The target is a NeuB family protein from the bacterium Leptospira, perhaps only one domain of it; enzymes of this family help build sialic acids and related sugars. Target sequence: MHLLLSLKVPAIKIASGDITNKTLLLETAKSKLPVILSSGAADFFEVNRAISFLEKEGTDKLCLLHCVSLYPTPPEKTNLKVIETFKNLYPFPVGFSDHTIGNIAASIAVSLGACMIEKHFTLDRNLDGPDHEISANPEELKTVCENALIAWKMKGNGEKKPWPEEISGRFFGRRSLYADANGSPIALRPDLTQKIGTYLDSWEIEKTNGLESEPGKPFHV

The binder is a nanobody of 120 residues, and residues in both chains are numbered sequentially along the sequence shown. Starting design: QVQLQESGGGLVQPGGSLRLSCAASGSVSNIVRTGWYRQAPGKQREQVATITSGGGTNYADSVKGRFTISRDNAKNTVYLQMNSLKPEDTAVYYCNAYYLDSEGIVPESWGQGTQVTVSS

This is the structural model for those sequences.
Amino acid sequence: MHLLLSLKVPAIKIASGDITNKTLLLETAKSKLPVILSSGAADFFEVNRAISFLEKEGTDKLCLLHCVSLYPTPPEKTNLKVIETFKNLYPFPVGFSDHTIGNIAASIAVSLGACMIEKHFTLDRNLDGPDHEISANPEELKTVCENALIAWKMKGNGEKKPWPEEISGRFFGRRSLYADANGSPIALRPDLTQKIGTYLDSWEIEKTNGLESEPGKPFHV
Amino acid sequence: QVQLQESGGGLVQPGGSLRLSCAASGSVSNIVRTGWYRQAPGKQREQVATITSGGGTNYADSVKGRFTISRDNAKNTVYLQMNSLKPEDTAVYYCNAYYLDSEGIVPESWGQGTQVTVSS
């Protein structure tokens, strides 16, 4: 701890293995630096105890990482919904420490509300050491980052309404109703060569009390 | 399980104050977070203020500087002190808590709500 403070680092990362280390948590909180806390191999009691202690001792900027301490983490054990649980409990940012192979988990984590991704990195997967075989190389890390950014852009705001660019497509895709020879409604595609007509769905036609139309002609509102 | 009971709602003039109380019972030592929410007629429920078991607080922008959330651990009660009340603060106020159950799941509990009305 004292060496890190002498270097004036912008934040302190608490590894998953240190989540139960009260002495380290206290020194970290007293630094007043932003804290990134990993939760690997921890249950909710251990996570909340560590967070409560950090908050009590003066930490005011915290990011909590969901982490599964399996190297690699198989897909069925990633439990990415924990990211949503953490966002519901805590007002501070939530992230994901990614020990999976590939690039899918990080993008899903972002979609669930993660704003930070931690990934092991190596220049050469063949180097000696326990982490190199499971670490991302530079090209794989680039893919993880690019896909996570795309996933973030795809989230949107949740408003269900058409984009302006979709409106013209209504003329090509929506069917008009007309009466057949027996007076029964059938659906036709609009005549695209004439730019004629507002399409009308069946509910709007019912509101007009089924105004009569010639066979093969659109209903008018 | 955690049960919640709100109290302290009522009718108040604009500029007045109220203090809401949320008394918790049951497995109260396992509470992770308690919050106040409100719902005006015809509107969606919105978060007003929260307090974590470690004392961390958060406020909606519309109430910052006017409302204060606090906790009395001896009484297992969370308070919402509401000052400088406006007609726009009129709503049913709900207490909510997240707690850690014996299965390691984090369910939530809601109170029944208390009416706050701000009018002249």
């Amino acid at each position: 701890m004292h060496l890190l403070l002498s270097l004036k680092v912008p934040a302190i990362k608490i590894a998953s293995g240190d989540i139960t280390n009260k002495t380290l948590l206290l020194e970290t909180a007293k630094s007043k630096l932003p804290v990134i806390l990993s939760s690997g191999a921890a249950d909710f009691f251990e996570v909340n105890r560590a967070i409560s202690f950090l908050e009590k001792e003066g930490t005011d900027k915290l990011c909590l990482l969901h982490c599964v301490s399996l190297y690699p983490t198989p897909p069925e054990k990633t439990n990415l919904k924990v990211i949503e649980t953490f966002k519901n409990l805590y007002p501070f940012p939530v992230g994901f420490s990614d020990h999976t192979i590939g690039n899918i988990a990080a993008s899903i984590a972002v979609s669930l509300g993660a704003c930070m991704i931690e990934k092991h990195f190596t220049l050469d997967r063949n180097l000696d050491g326990p982490d190199h075989e499971i670490s991302a190389n530079p090209e794989e890390l680039k893919t993880v980052c690019e896909n996570a950014l795309i996933a973030w852009k795809m989230k949107g705001n949740g408003e269900k309404k058409p984009w302006p660019e979709e409106i013209s497509g209504r003329f090509f895709g929506r069917r008009s109703l007309y009466a057949d020879a027996n007076g029964s409604p059938i659906a036709l595609r609009p005549d695209l060569t004439q730019k004629i007509g507002t399409y009308l769905d069946s509910w709007e036609i019912e509101k007009t009390n089924g105004l009569e139309s010639e066979p093969g002609k659109p209903f008018h509102v | 399980q955690v049960q919640l009971q709100e109290s302290g709602g009522g009718l108040v003039q604009p500029g007045g104050s109220l203090r809401l109380s949320c008394a918790a019972s049951g497995s109260v030592s396992n509470i992770v977070r308690t919050g106040w929410y409100r719902q005006a007629p015809g509107k969606q429920r919105e978060q007003v203020a929260t307090i974590t078991s470690g004392g961390g607080t958060n406020y909606a922008d519309s109430v910052k500087g006017r409302f204060t959330i606090s906790r009395d651990n001896a009484k297992n009660t969370v308070y919402l002190q509401m000052n400088s009340l406006k007609p726009e603060d009129t709503a049913v106020y709900y207490c909510n808590a997240y707690y850690l159950d014996s299965e390691g799941i984090v369910p939530e509990s809601w109170g029944q709500g208390t009416q706050v009305t701000v009018s002249s």

In the modelled complex, the nanobody's three CDR loops sit on a target surface made of helix residues, among them Phe44, Phe45, Asn48, Ser52, Glu55 and Leu89, and loop residues such as Tyr90 and Pro91. From CDR1, Val32 and Arg33 reach Asn48 and the stretch from Asn88 to Tyr90. From CDR2, Thr52 and Ser53 hydrogen-bond to the helix carrying Asn48, Ser52 and Glu55, while Asn58 rests on Pro91. From CDR3, Tyr98 covers Asn88 and Leu89, and Leu100 and Val106 meet the phenylalanines. All structures and binding effects described here come from computation; none was measured in a laboratory.

The first variant carries V32E. In the starting design, CDR1 residue Val32 nestles against the target's Asn48, Leu89 and Tyr90. Given V32E, the variant is expected to fall short of the best design so far in binding the target, so the starting design stays in place. The model gives no reliable placement for Glu32. A likely reason is that a negative charge is a poor replacement for a greasy side chain beside Leu89 and Tyr90.

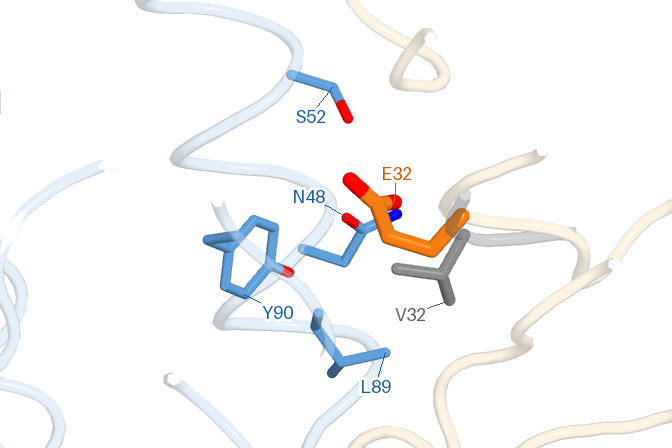
V32E near target residues Asn48, Ser52, Leu89 and Tyr90, with the old side chain in gray, the new one in orange and the target in blue. The close-ups each come from a single predicted structure, whose polar contacts are dashed; a bond that most other predictions lack is treated as absent in the text.

Next comes R33P/G54R. The side chain of Arg33, in CDR1, hydrogen-bonds to the target's backbone at Asn88 and Leu89 and lies against Leu89; Gly54, in CDR2, only grazes Ser52, Glu55 and Lys56. Under the R33P/G54R variant, interaction with the target is predicted to be disfavoured, and the best design so far is unchanged. Neither new residue is placed with confidence. Proline's side chain cannot hydrogen-bond, which may matter, but the two swaps came together and the blame cannot be divided.

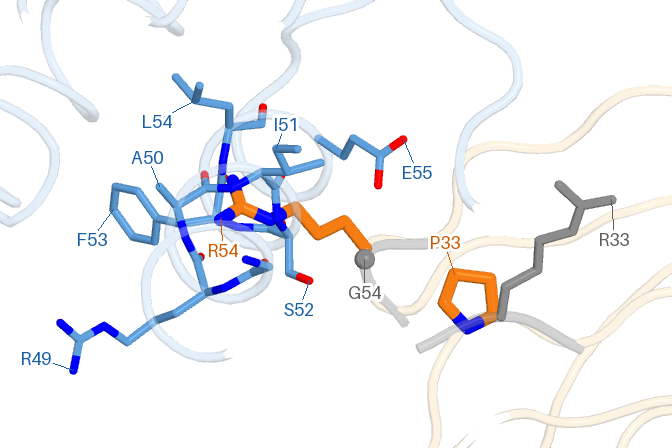
R33P and G54R, laid onto the earlier pose near target residues 48 to 55, including Asn48, Ser52 and Glu55.

The third variant tests position 33 by itself, with R33L. The arginine being replaced is the one bonded to the backbone of Asn88 and Leu89. Judged against the best design so far, R33L is predicted to confer diminished binding to the target, and it is not carried forward. Leu33 has no trustworthy pose. Leucine keeps some bulk but has no polar group, so the probable cost is the lost hydrogen bonding.

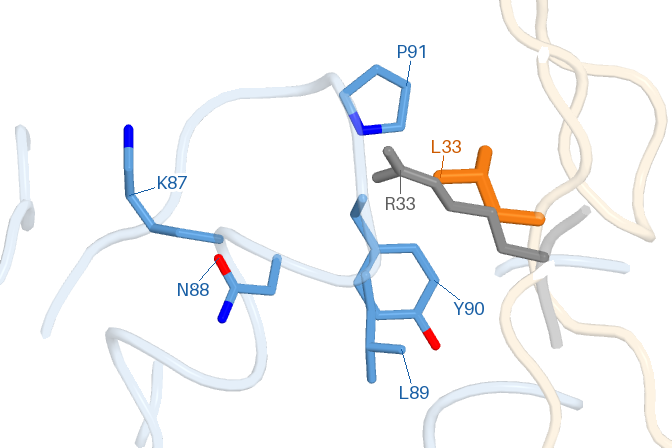
R33L beside target residues Lys87, Asn88, Leu89, Tyr90 and Pro91.

R33Q/G104H follows. Arg33 has the contacts already described, while Gly104, in CDR3, makes only slight contact with the target's Phe44. Once R33Q/G104H is made, the interaction with the target is predicted to be strengthened, and this variant becomes the best design so far. Gln33 keeps the side-chain hydrogen bonds to the backbone of Asn88 and Leu89. His104 hydrogen-bonds to Asp43 and lies against Asp43 and Phe45, and the backbone of the binder's Gly56 now bonds to Glu55. The added polar and aromatic contacts of histidine plausibly help, though the pair was never separated.

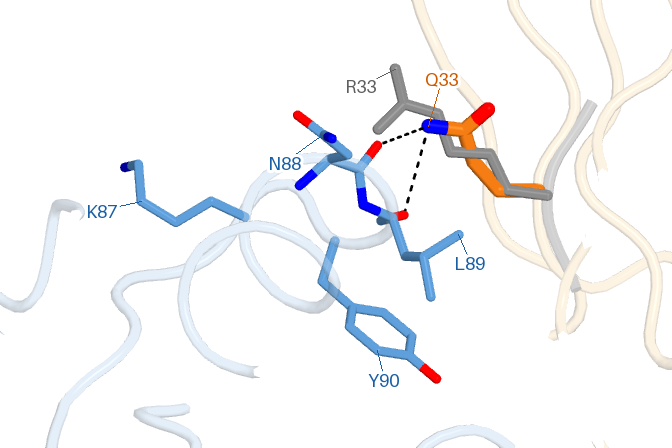
R33Q near target residues Lys87, Asn88, Leu89 and Tyr90.

G56Y is tried on that new design. Gly56, in CDR2, contributes its backbone hydrogen bond to the target's Glu55. Given G56Y, the model would expect binding that is diminished, so the swap is dropped. Yet Tyr56 retains the backbone bond, leans on Glu55, Pro91 and Phe92, and adds a side-chain hydrogen bond to the backbone of Thr59. The contacts do not explain the loss; a longer contact list is no guarantee of a better prediction.

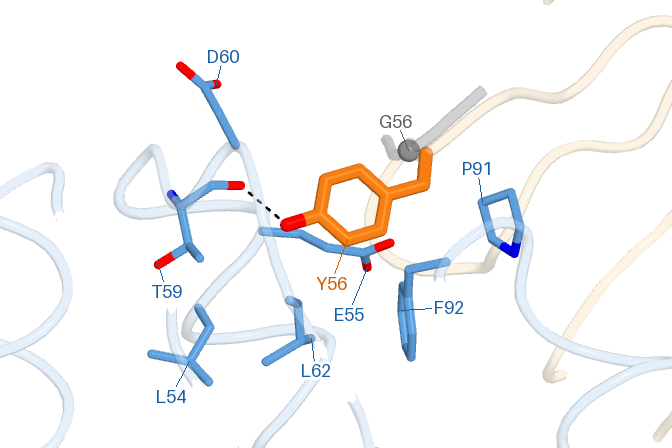
G56Y among target residues Leu54, Glu55, Thr59, Asp60, Leu62, Pro91 and Phe92.

The next variant joins two CDR2 swaps, S53V/G56I. In the best design so far, Ser53 hydrogen-bonds to the target's Ser52, and Gly56 bonds to Glu55 through its backbone. Honestly, the S53V/G56I mutant looks like a large step backward in the predictions, and the best design so far stands. Neither Val53 nor Ile56 has a dependable pose. Valine cannot replace serine's hydrogen bond, but this variant alone does not show which swap does the damage.

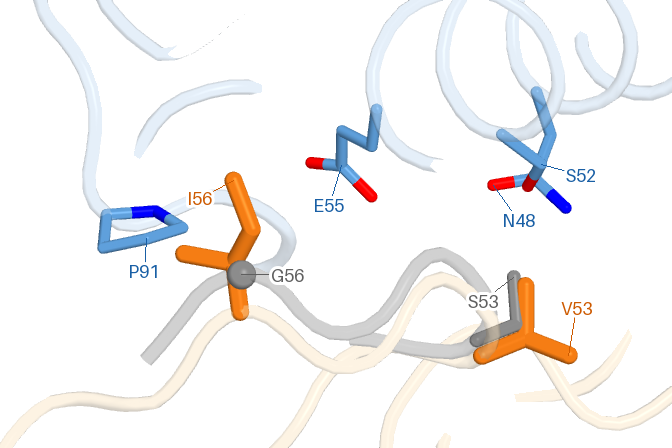
S53V and G56I near target residues Asn48, Ser52, Glu55 and Pro91.

S53V is then made alone, leaving Gly56 in place. The contact at stake is the hydrogen bond from Ser53 to the target's Ser52. Given S53V, the variant is expected to fall far short of the best design so far in binding the target, and Ser53 is kept. Val53 again lacks a confident placement. So this swap is enough by itself for a large predicted loss, most likely because a small polar side chain gives way to a nonpolar one. What G56I adds remains unknown.

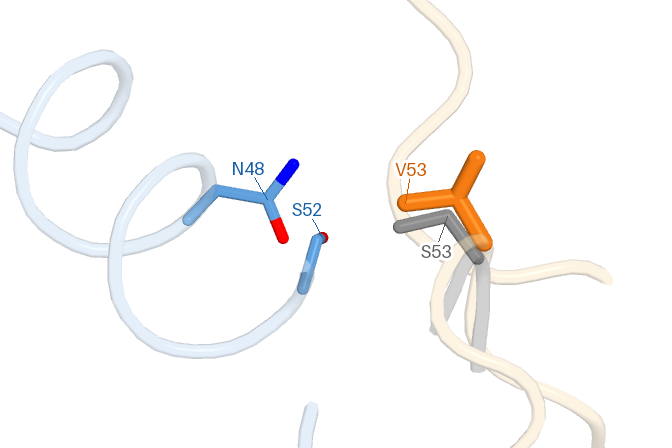
S53V facing target residues Asn48 and Ser52.

G54E/N58M changes two other CDR2 positions. Gly54 sits lightly near the target's Ser52, Glu55 and Lys56, and Asn58 rests on Pro91. Under the G54E/N58M variant, interaction with the target is predicted to be strongly disfavoured, and neither swap is retained. No reliable contacts can be read for either new residue. Glu54 may place one negative charge too near another at Glu55, but Met58 could equally share the fault.

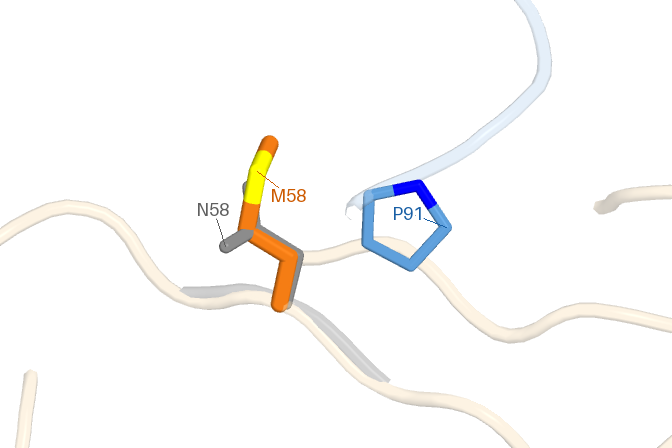
N58M, laid onto the earlier pose beside target residue Pro91.

G56A/L100D pairs a CDR2 swap with one in CDR3. Gly56 supplies its backbone bond to Glu55, and Leu100 presses against the target's Phe44 and Phe45. Judged against the best design so far, G56A/L100D is predicted to confer greatly diminished binding to the target, and it goes no further. Both new residues lack a trustworthy pose. A charged aspartate facing two phenylalanines is the likelier problem, though alanine at 56 is not cleared.

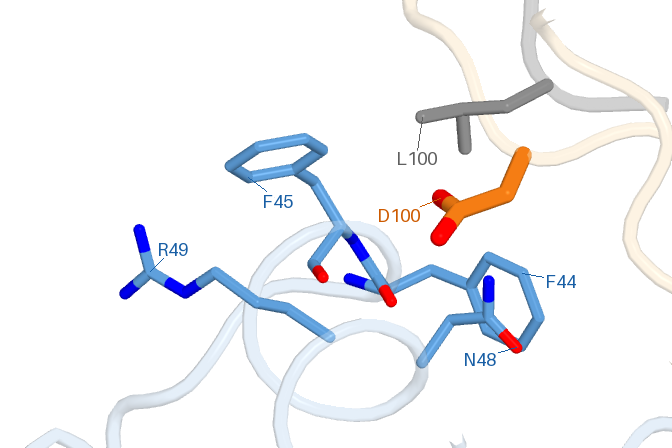
L100D, laid onto the earlier pose near target residues Phe44, Phe45, Asn48 and Arg49.

N58R returns to position 58 with a single swap. Asn58 has only its contact with the target's Pro91. Once N58R is made, the interaction with the target is predicted to be strengthened, and the variant becomes the best design so far. Arg58 still lies on Pro91, and its side chain now hydrogen-bonds to the backbone of Lys87 and Tyr90; the binder's Thr52 also comes to rest on Tyr90. The longer, polar side chain probably earns its place through those added bonds.

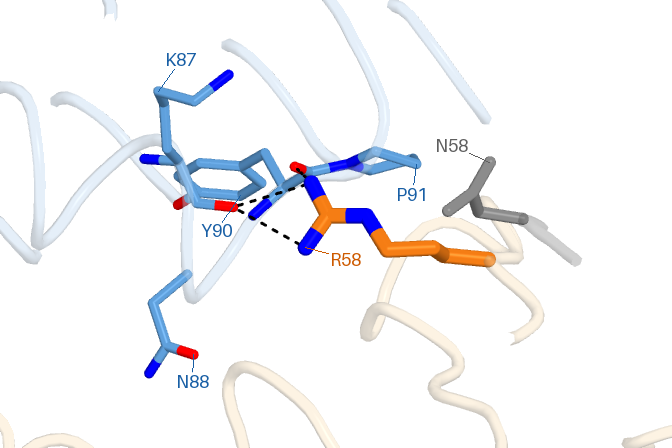
N58R near target residues Lys87, Asn88, Tyr90 and Pro91.

G55E alters the binder's Gly55, in CDR2, which only skims the target's own Glu55. Given G55E, the model would expect binding that is diminished, so glycine stays. The new glutamate touches the target's Glu55 no more firmly than before. Elsewhere, Gln33 gains contact with Leu89 while Val32 loses Tyr90. Two negative charges near each other may account for the result.

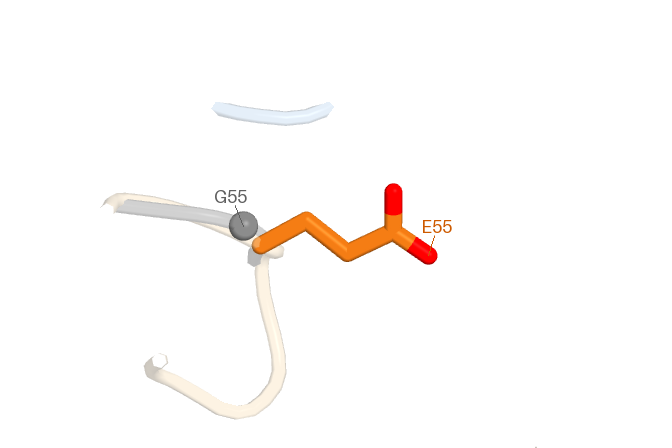
G55E in CDR2, with no target residue close enough to be drawn.

P107E lies near the end of CDR3, where Pro107 has no steady contact with the target. Honestly, the P107E mutant looks like an improvement in the predictions, and it becomes the best design so far. Glu107 makes no steady contact either, so the contacts offer no explanation, and the gain is best treated as an observation rather than a rule.

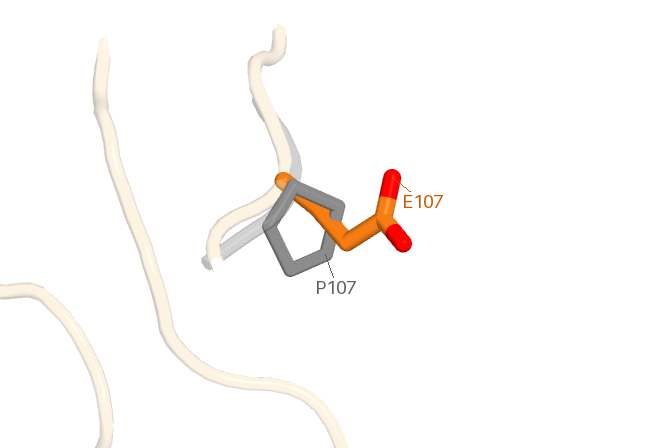
P107E in CDR3, with no target residue close enough to be drawn.

T57V changes a CDR2 residue that brushes the target's Pro91. Given T57V, the variant is expected to roughly equal the best design so far in binding the target, and it is not carried forward. Val57 brushes Pro91 in the same light way. With so little contact at stake, exchanging a hydroxyl for a methyl group seems to matter little.

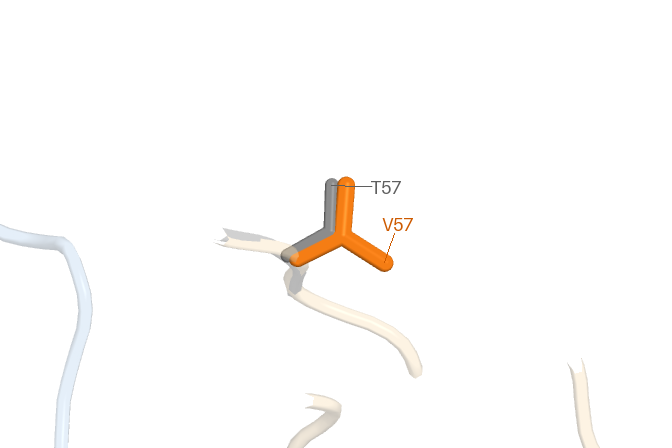
T57V in CDR2, with no target residue close enough to be drawn.

V32D/R58N combines a new acid at 32 with the starting design's asparagine at 58. Val32 lies against Asn48, Leu89 and Tyr90; Arg58 bonds to the backbone of Lys87 and Tyr90 and covers Pro91. Under the V32D/R58N variant, interaction with the target is predicted to be strongly disfavoured, and the best design so far is unchanged. Neither replacement is confidently placed. A charge in a largely greasy spot and the loss of arginine's bonds could both contribute, in unknown shares.

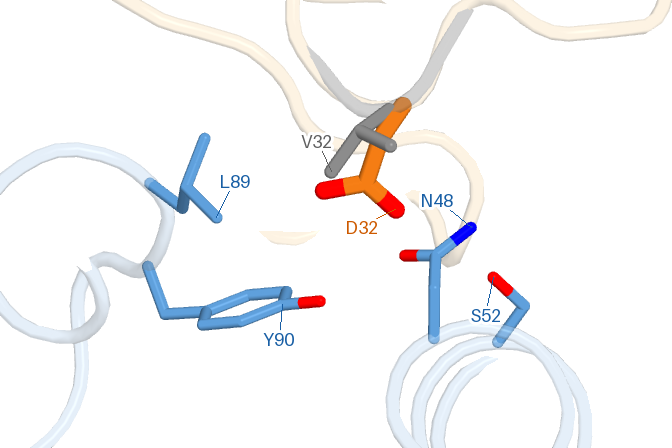
V32D, laid onto the earlier pose near target residues Asn48, Ser52, Leu89 and Tyr90.

S102E sits in CDR3, where Ser102 has no steady contact with the target. Judged against the best design so far, S102E is predicted to confer almost no change in binding to the target, and serine is kept. Glu102 makes no steady contact itself, although Thr52 now also meets Pro91 and Val106 meets Leu89. Those small shifts bring no clear predicted benefit.

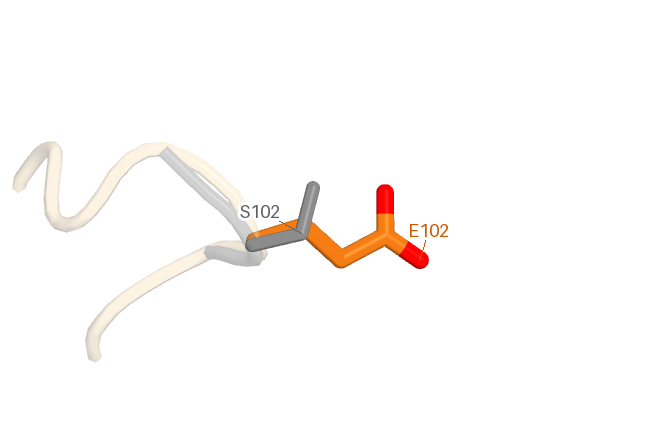
S102E in CDR3, with no target residue close enough to be drawn.

Y98M replaces a CDR3 tyrosine that lies on the target's Leu89. Once Y98M is made, the interaction with the target is predicted to be preserved, much as in the best design so far, and the swap is not adopted. Met98 covers Leu89 too, and Thr52 and Val106 again pick up Pro91 and Leu89. Both side chains are large enough to cover a leucine, which may be why they are interchangeable here.

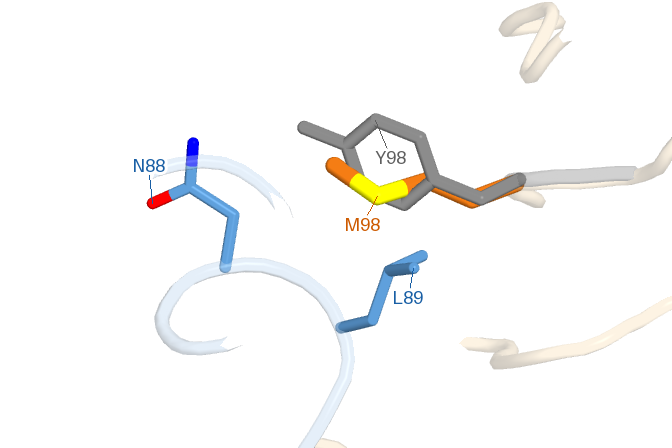
Y98M beside target residues Asn88 and Leu89.

The overall best is therefore the starting design with R33Q, G104H, N58R and P107E, predicted to bind far better than the start, through an interface modelled with moderate confidence. Final design: QVQLQESGGGLVQPGGSLRLSCAASGSVSNIVQTGWYRQAPGKQREQVATITSGGGTRYADSVKGRFTISRDNAKNTVYLQMNSLKPEDTAVYYCNAYYLDSEHIVEESWGQGTQVTVSS

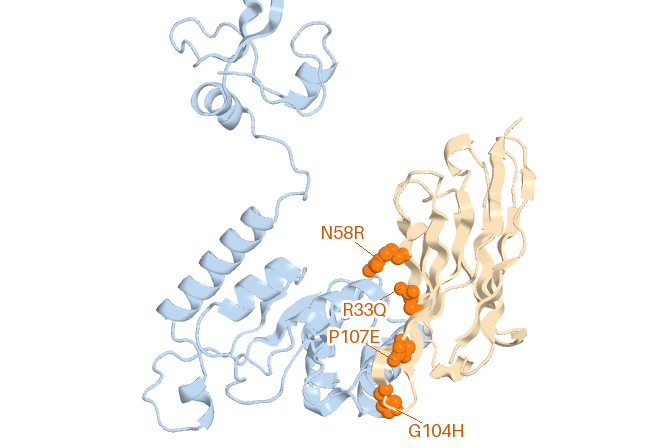
The whole final complex, with the target in pale blue, the binder in pale orange and the side chains that differ from the start as orange spheres.

What does this target want from a binder? The predictions favor a mix of greasy contacts and well-placed hydrogen bonds. Position 32 suits a modest nonpolar side chain against Leu89 and Tyr90: glutamate alone is predicted to weaken binding, and aspartate fails in company with R58N. Position 33 calls for a polar side chain that can reach the backbone of Asn88 and Leu89; leucine does poorly alone, while glutamine's gain is shared with His104. Position 53 wants serine's small hydrogen-bonding group, and valine there is costly by itself. Position 58 rewards arginine, which both covers Pro91 and bonds to nearby backbone.

In CDR3, a greasy residue at 100 suits Phe44 and Phe45, though the evidence against aspartate comes from a paired variant. Histidine at 104 appears useful beside Asp43 and Phe45, with the same kind of doubt. Position 98 accepts tyrosine or methionine over Leu89. Glycine is the safer choice at 55 and 56, where a glutamate and a tyrosine, respectively, each lower the prediction alone. Positions 57 and 102 tolerate the single swaps tried, and glutamate at 107 helps for reasons the contacts do not reveal. Above all, the predictions favor keeping acids away from the greasy patches and from Glu55, and judging a swap by more than the number of contacts it adds.